The target was the FAD-binding FR-type domain of the probable dihydroorotate dehydrogenase B (NAD(+)) electron transfer subunit from Methanocella arvoryzae.

Target sequence: MRPISATIKEIIDETPTIKTFRLDVDDWLHGKPGQYVMVWIRGVDEVPMTLSYDNAITVQKVGEATEALFKLKAGDSVGIRGPYGNGWEI

Starting nanobody, numbered sequentially along the chain: EVQLLESGGGEVQPGGSLRLSCAASGFTVSTSALSWYRQAPGKQREWVSTIAPDGFTFYAESVKGRFTISRDNAKNTLYLQMSSLRAEDTAVYYCAKSRGDDPGYPVGGGGYWGQGTLVTVKP

Folding the sequences together gives this model.
Amino acid sequence: MRPISATIKEIIDETPTIKTFRLDVDDWLHGKPGQYVMVWIRGVDEVPMTLSYDNAITVQKVGEATEALFKLKAGDSVGIRGPYGNGWEI
Amino acid sequence: EVQLLESGGGEVQPGGSLRLSCAASGFTVSTSALSWYRQAPGKQREWVSTIAPDGFTFYAESVKGRFTISRDNAKNTLYLQMSSLRAEDTAVYYCAKSRGDDPGYPVGGGGYWGQGTLVTVKP
Repeated sequence: MRPISATIKEIIDETPTIKTFRLDVDDWLHGKPGQYVMVWIRGVDEVPMTLSYDNAITVQKVGEATEALFKLKAGDSVGIRGPYGNGWEI
Repeated sequence: EVQLLESGGGEVQPGGSLRLSCAASGFTVSTSALSWYRQAPGKQREWVSTIAPDGFTFYAESVKGRFTISRDNAKNTLYLQMSSLRAEDTAVYYCAKSRGDDPGYPVGGGGYWGQGTLVTVKP
């Protein structure tokens, strides 16, 4: 499965090492909170992330892929595959 | 208190196999996303594999088909079965537990880490 391009709408700095990325995917990613997506950053391997409310992802900087993600800005794009898993519902 | 203790590292020939273990205490392994990361000398820490609380598994492309993540709830232990090992798999391998208190937190990593176990694949 190929990743689908998703534009970052907003980035929220939660802590110096944690950011929340709101993604412009509501038209096609019918995800539920607690489901997973694979996030692909150009030139780096994809990594799994948990969807939160509003199809956002909250990311801790822990290695190569997440450091690359932290360099992106609103308006930049990532690849998204998913959703996977059952989610948090109930 | 959450603790993670890796073991099972060692030297192995190319094409060989090892099984890494991560003994957990302070939480039940099935209630959190658990991950393996690795760090080769001079390189950034690299995600390897994750098992989610509901049993979904994820793998980095570089290890897909060669590594298998699993857990044993009775022993409260996370495993990484490694096969078809290559020189580029040489690294210190860490297990990591996500924080269980934020449903939006990334799958794997970011909360609690073990001290690591060294895997050396001979040239």

Every structure and every change in binding described here was computed rather than measured.

## Mutant 1: P103→D/G110→L

We begin in the binder's CDR3 loop, where P103→D/G110→L was predicted to bind worse than the starting design, our first incumbent. P103 had rested against the target's W88, and the backbone of G110 had hydrogen-bonded to the target's Q60. The mutant could not be placed reliably on the target. A charged aspartate may have been a poor partner for tryptophan, or leucine may have crowded the loop, but the two effects could not be separated.

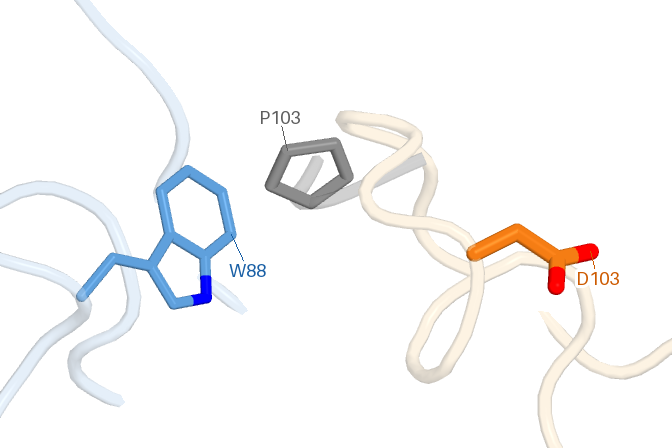
P103→D beside target W88, with the mutant laid onto the incumbent's pose, the old side chain gray, the new one orange and the target blue. Throughout, dashed lines are the polar contacts of just the one model drawn; the text goes by what most predictions agree on, which may be fewer bonds.

## Mutant 2: T50→E

With T50→E in the binder's CDR2, predicted binding was far weaker. The threonine had only grazed the target's P48, so there was little contact to lose, yet the mutant gave no trustworthy complex. The trouble probably lay in what was added: a longer, charged side chain beside a nonpolar ring that could not compensate it for lost water.

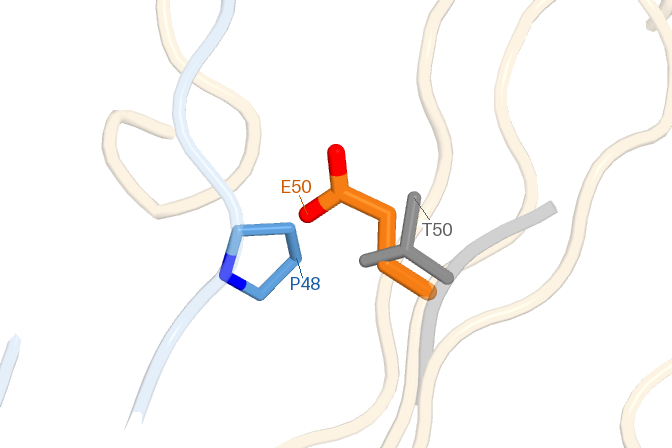
The binder's T50→E next to target P48.

## Mutant 3: F56→R/Y105→G

Next came F56→R/Y105→G, which was predicted to bind much worse. The binder's F56 had lain against target Y84 and G85. Its Y105 had touched target I18 and Q60, hydrogen-bonding to Q60 and, through its backbone, to target T50. No dependable pose remained. Removing both aromatic rings plausibly cost considerable packing, though neither mutation was tested alone.

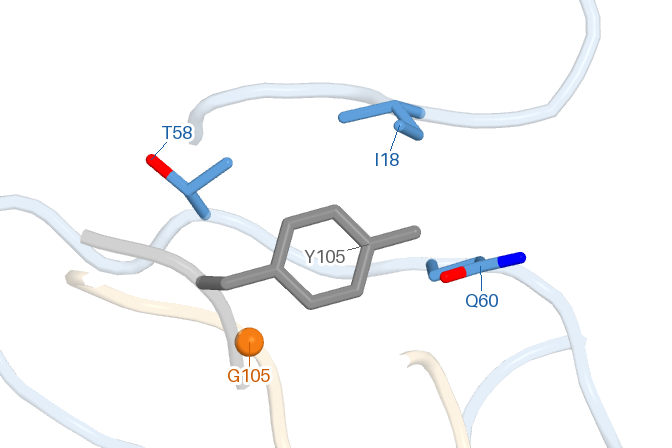
Y105→G with target I18, T58 and Q60.

## Mutant 4: D54→R

Reversing a charge in CDR2 with D54→R weakened predicted binding sharply. The aspartate had hydrogen-bonded to the backbone of the target's N86, and the arginine's position was uncertain. A short carboxylate accepts hydrogen bonds, whereas arginine is long and donates them, so it may have suited neither the space nor the partner.

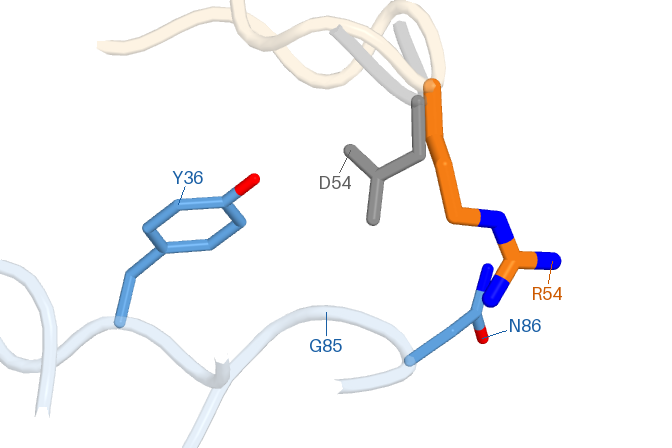
D54→R laid onto the incumbent's pose, near target Y36, G85 and N86.

## Mutant 5: F58→E

F58→E, also in CDR2, was predicted to bind far worse. Consider where the phenylalanine had sat: against the target's Y36, M38, P48 and Y84, a patch of rings and nonpolar atoms. The mutant had no convincing pose, and the likely reason is that glutamate brought a charge to a surface better covered by a broad hydrophobic face.

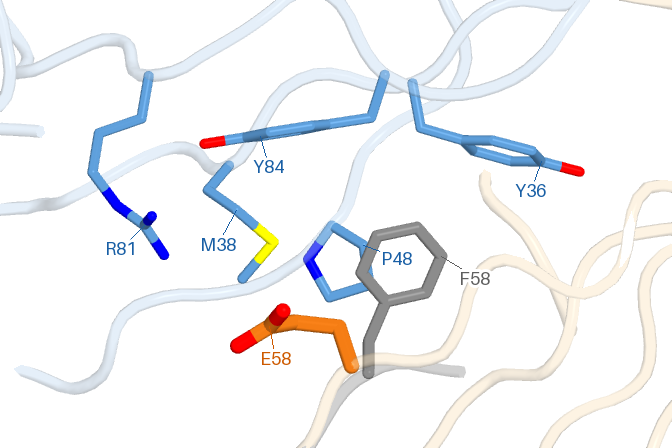
F58→E among target Y36, M38, P48, R81 and Y84.

## Mutant 6: D54→I/F58→L

Changing both positions to aliphatic residues, D54→I/F58→L, also left predicted binding much weaker. Isoleucine's side chain could not reproduce the aspartate's hydrogen bond to the backbone of target N86, and leucine offered less surface than phenylalanine to the patch around target Y36 and Y84. With no reliable structure, this pair alone could not tell us which loss mattered more.

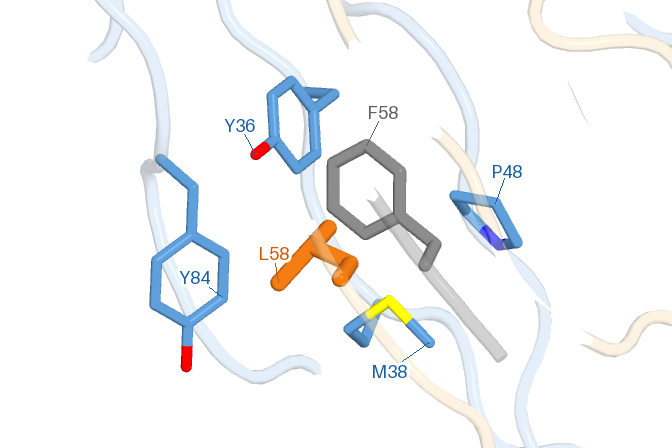
F58→L with target Y36, M38, P48 and Y84.

## Mutant 7: F58→Y/G104→A

F58→Y/G104→A added a hydroxyl and a methyl group to the binder, and it was predicted to bind far worse. Its pose was unresolved. The hydroxyl may have fitted badly on the hydrophobic patch beneath F58. Alternatively, alanine may have disturbed the loop shape that let G104 make a main-chain hydrogen bond with target T58. The starting design remained the incumbent.

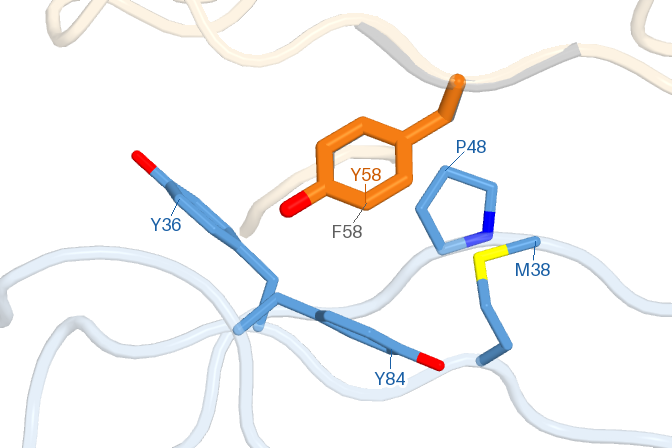
F58→Y laid onto the incumbent's pose, with target Y36, M38, P48 and Y84.

## Mutant 8: P106→S

Back in CDR3, P106→S was predicted to bind better. Proline had leaned on the target's M49, V59 and Q60. Serine kept only the packing against M49, but hydrogen-bonded to the backbone of target T58 through both its own backbone and its side chain. Proline has neither an amide hydrogen nor a hydroxyl, so the swap plausibly helped the loop pair with this target strand.

Elsewhere, binder G108 gained a main-chain hydrogen bond with target P48, and binder D54 gained packing and a hydrogen bond with target Y36, while binder V107 lost its packing against target T50. This mutant became the incumbent.

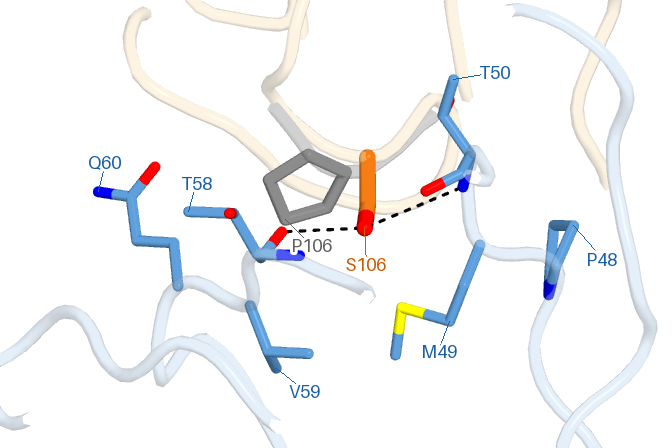
P106→S with target P48, M49, T50, T58, V59 and Q60.

## Mutant 9: F56→Y

On that background, F56→Y left predicted binding about the same. The binder's phenylalanine had been touching target Y36 and G85; tyrosine kept those and added Y84. Meanwhile, the backbone of binder Y105 lost its hydrogen bond to target T50. The gain and loss may have offset each other, and the mutation was not kept.

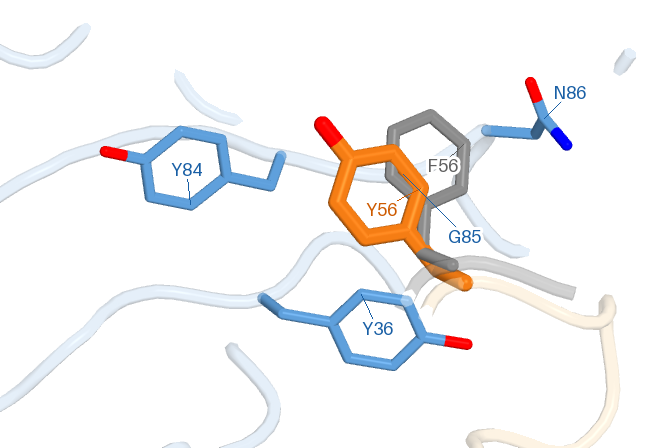
F56→Y near target Y36, Y84, G85 and N86.

## Mutant 10: F56→L/G108→L

Predicted binding was stronger with F56→L/G108→L. Binder L56 lay against target Y36 and Y84, where phenylalanine had met Y36 and G85. At binder position 108, glycine's main-chain hydrogen bond with target P48 gave way to leucine packing across V47, P48 and M49.

Covering that hydrophobic stretch is an attractive explanation, but the mutations came together and neither can take sole credit. The pair came out ahead even though binder D54 lost its contacts with target Y36 and N86. Both leucines joined S106 in the incumbent.

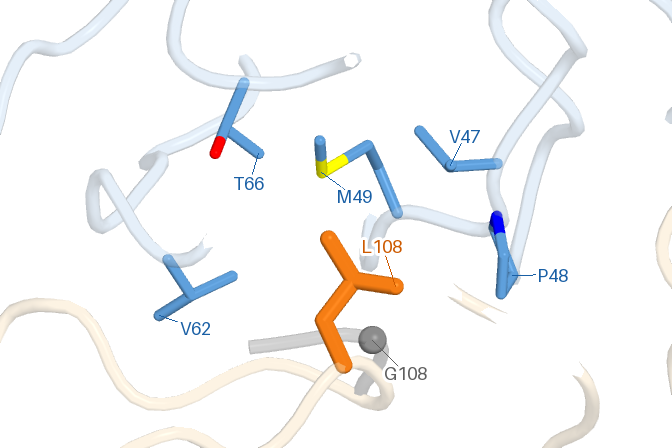
G108→L with target V47, P48, M49, V62 and T66.

## Mutant 11: S106→F

S106→F was predicted to bind much worse. In this incumbent the serine only brushed target T50 and T58, and phenylalanine brushed T50 alone. Binder P103 gained a backbone hydrogen bond to target W88, and binder Y105 came to rest on that tryptophan. These contacts do not explain so large a drop, although the bulky ring may have forced an unfavorable loop shape.

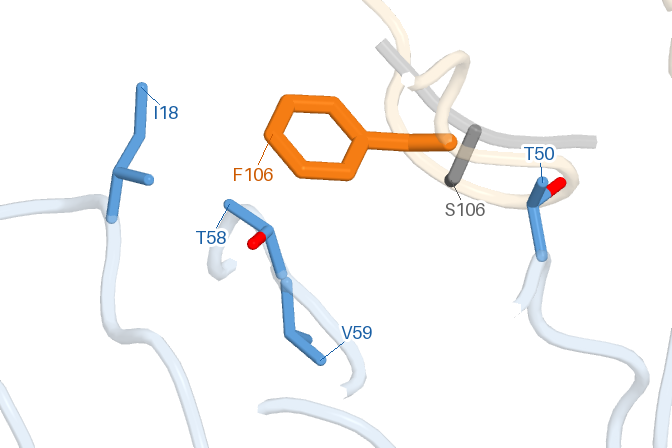
S106→F with target I18, T50, T58 and V59.

## Mutant 12: V107→Y

One position along, V107→Y made predicted binding far weaker. The binder's valine had nestled against target Y36, P48 and M49, whereas the mutant had no well-defined position on the target. A reasonable inference is that tyrosine was too large for the space that valine filled.

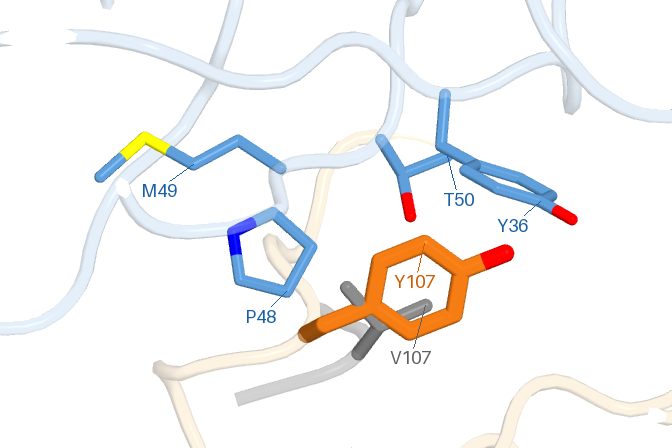
V107→Y beside target Y36, P48, M49 and T50.

## Mutant 13: V107→I

With V107→I, predicted binding was essentially unchanged. Isoleucine retained the contacts with target Y36 and P48, though not with M49. Like valine, it branches right next to the backbone, and that shared shape may be why it was tolerated. The extra carbon brought no evident benefit, so valine stayed.

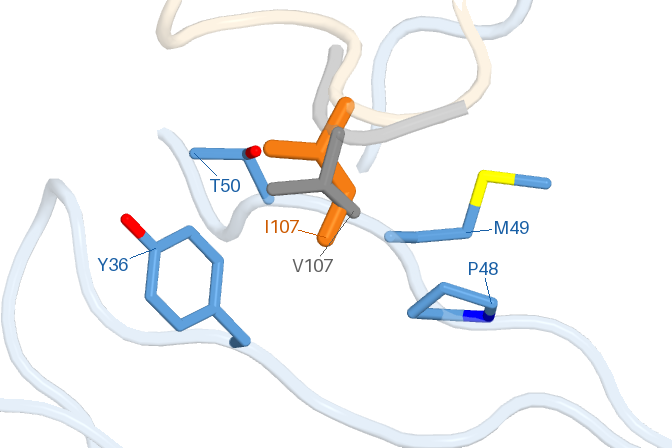
V107→I beside target Y36, P48, M49 and T50.

## Mutant 14: F58→S

Returning to CDR2, we come to F58→S, which was predicted to bind far worse. The ring had still spanned target Y36, M38, P48 and Y84, and without it no credible complex emerged. Serine is uncharged, which suggests that glutamate's charge had not been the whole problem earlier: losing the large hydrophobic surface was probably enough.

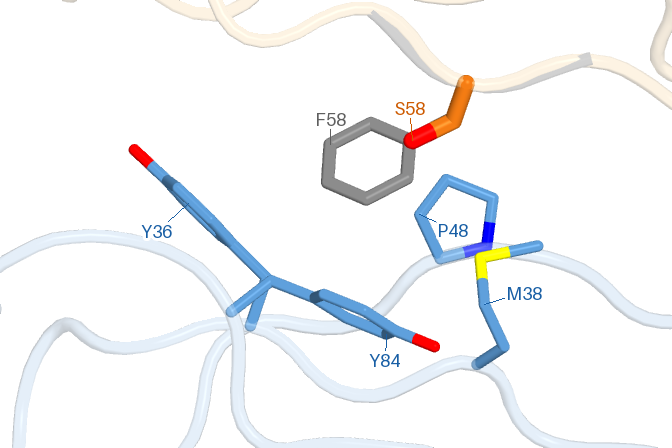
F58→S laid onto the incumbent's pose, with target Y36, M38, P48 and Y84.

## Mutant 15: L108→I

L108→I exchanged one isomer for another in CDR3, and predicted binding was weaker. Leucine had covered target V47, P48 and M49; isoleucine touched Y36 and P48. Their size and hydrophobicity are nearly identical, so shape is the likely explanation. Leucine branches farther from the backbone, which may have let it spread along the target strand.

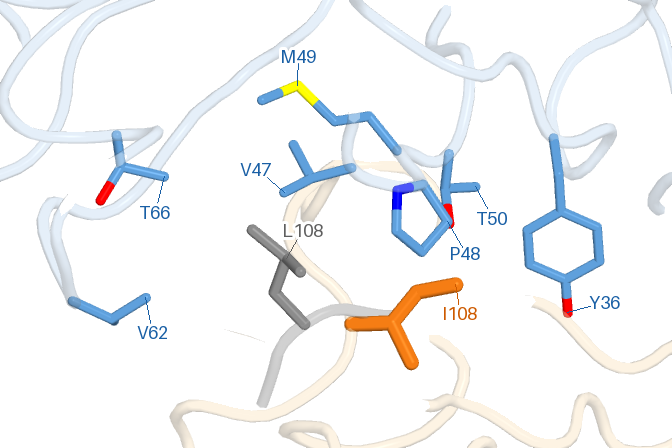
L108→I with target Y36, V47, P48, M49 and their neighbors.

## Mutant 16: G111→E

G111→E, farther along CDR3, was predicted to bind far better. Glycine had made only glancing contact with target Q60, and glutamate did no more, so the local contacts do not account for the gain. Elsewhere, binder D54 recovered its packing and hydrogen bond with target Y36, and binder S106 again met target M49. Perhaps replacing a flexible glycine steadied the loop. E111 was carried forward in the new incumbent.

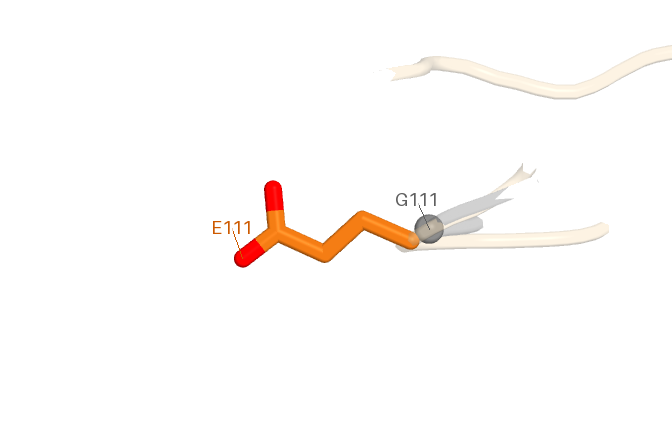
G111→E, with no target residue near enough to be drawn.

## Mutant 17: V107→M

Against that incumbent, V107→M was predicted to bind much worse. Methionine touched target Y36 and P48, but lost valine's packing against M49 and its backbone hydrogen bond to target T50. Neighboring binder S106 also lost M49, along with its hydrogen bonds to the backbone of target T50 and T58.

Binder G104 and Y105 picked up hydrogen bonds to target T58 and T50, respectively, and Y105 reached target I18, apparently without making up the loss. The long, unbranched side chain seems to have changed how the loop sat.

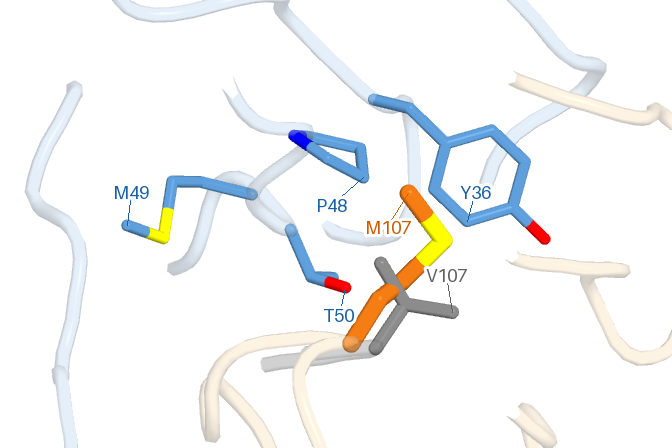
V107→M beside target Y36, P48, M49 and T50.

## Mutant 18: F58→L

F58→L, this time by itself, gave far weaker predicted binding. Leucine held on to target M38 and P48 but no longer reached Y36 or Y84. Binder D54 traded target Y36 for the backbone of N86, and binder W47 lost contact with target E46. Hydrophobicity alone was evidently insufficient; the breadth of the phenyl ring was probably needed to reach the target's tyrosines.

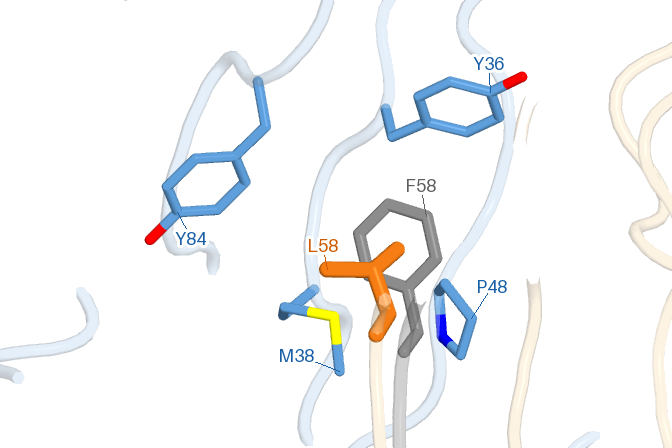
F58→L among target Y36, M38, P48 and Y84.

## Mutant 19: V107→F

V107→F was predicted to bind far worse. Phenylalanine still touched target Y36, P48 and M49, but the backbone hydrogen bond to target T50 disappeared. Binder G104 and Y105 gained contacts with target T58, and Y105 also with I18. Farther away, binder W47 lost target E46, binder F58 lost target Y84, and binder D54 lost its hydrogen bond to target Y36. The ring may have made room for itself at the expense of the wider interface, and the incumbent stood.

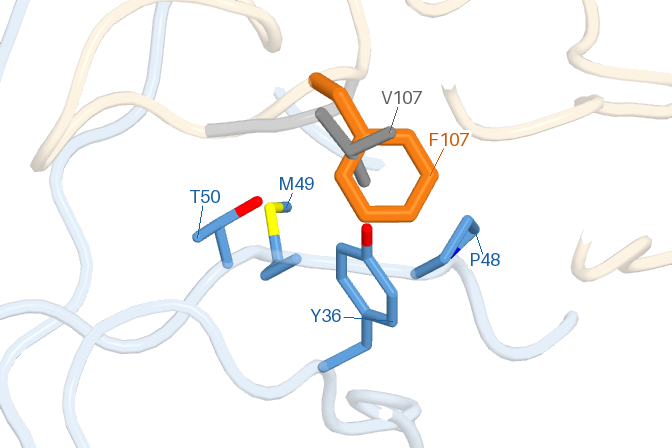
V107→F beside target Y36, P48, M49 and T50.

## The final design

The best design overall was mutant 16, which carried F56→L/P106→S/G108→L/G111→E and was predicted to bind far better than the start, with a confidently modelled interface.

Final sequence: EVQLLESGGGEVQPGGSLRLSCAASGFTVSTSALSWYRQAPGKQREWVSTIAPDGLTFYAESVKGRFTISRDNAKNTLYLQMSSLRAEDTAVYYCAKSRGDDPGYSVLGGEYWGQGTLVTVKP

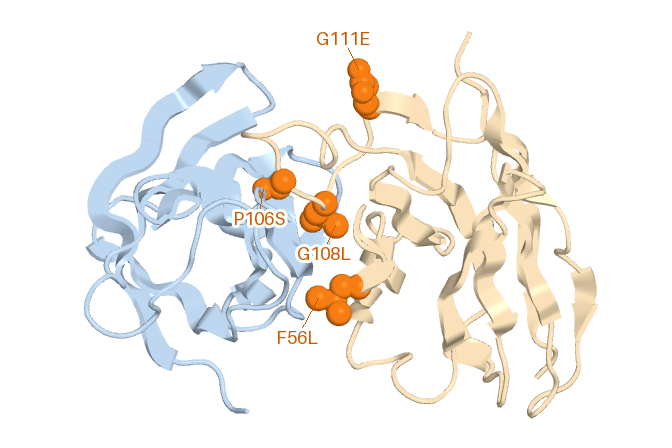
The whole final complex, with the target pale blue, the binder pale orange and the side chains that differ from the start as orange spheres.

So what did this target want from a binder? The predictions favored well-fitted hydrophobic cover over target Y36, M38, V47, P48, M49 and Y84. On the binder, that meant phenylalanine at 58, a compact, beta-branched valine or isoleucine at 107, and leucine in preference to isoleucine at 108. Position 56 was more forgiving, accepting phenylalanine, tyrosine or, alongside L108, leucine.

Around that core, the predictions favored serine at 106 to hydrogen-bond with the target's backbone, aspartate at 54 near target Y36, and glutamate at 111, whose benefit appeared indirect. The binder's framework contributed too, with Y37 and W113 against target V62, W47 on the hydrophobic patch, and Q44 and R45 bonding around target E64, although none of these was varied.

The choices to avoid, by the same predictions, were glutamate at binder position 50, arginine at 54, loss of the ring at 58, a bulky ring at 106, and long or aromatic side chains at 107.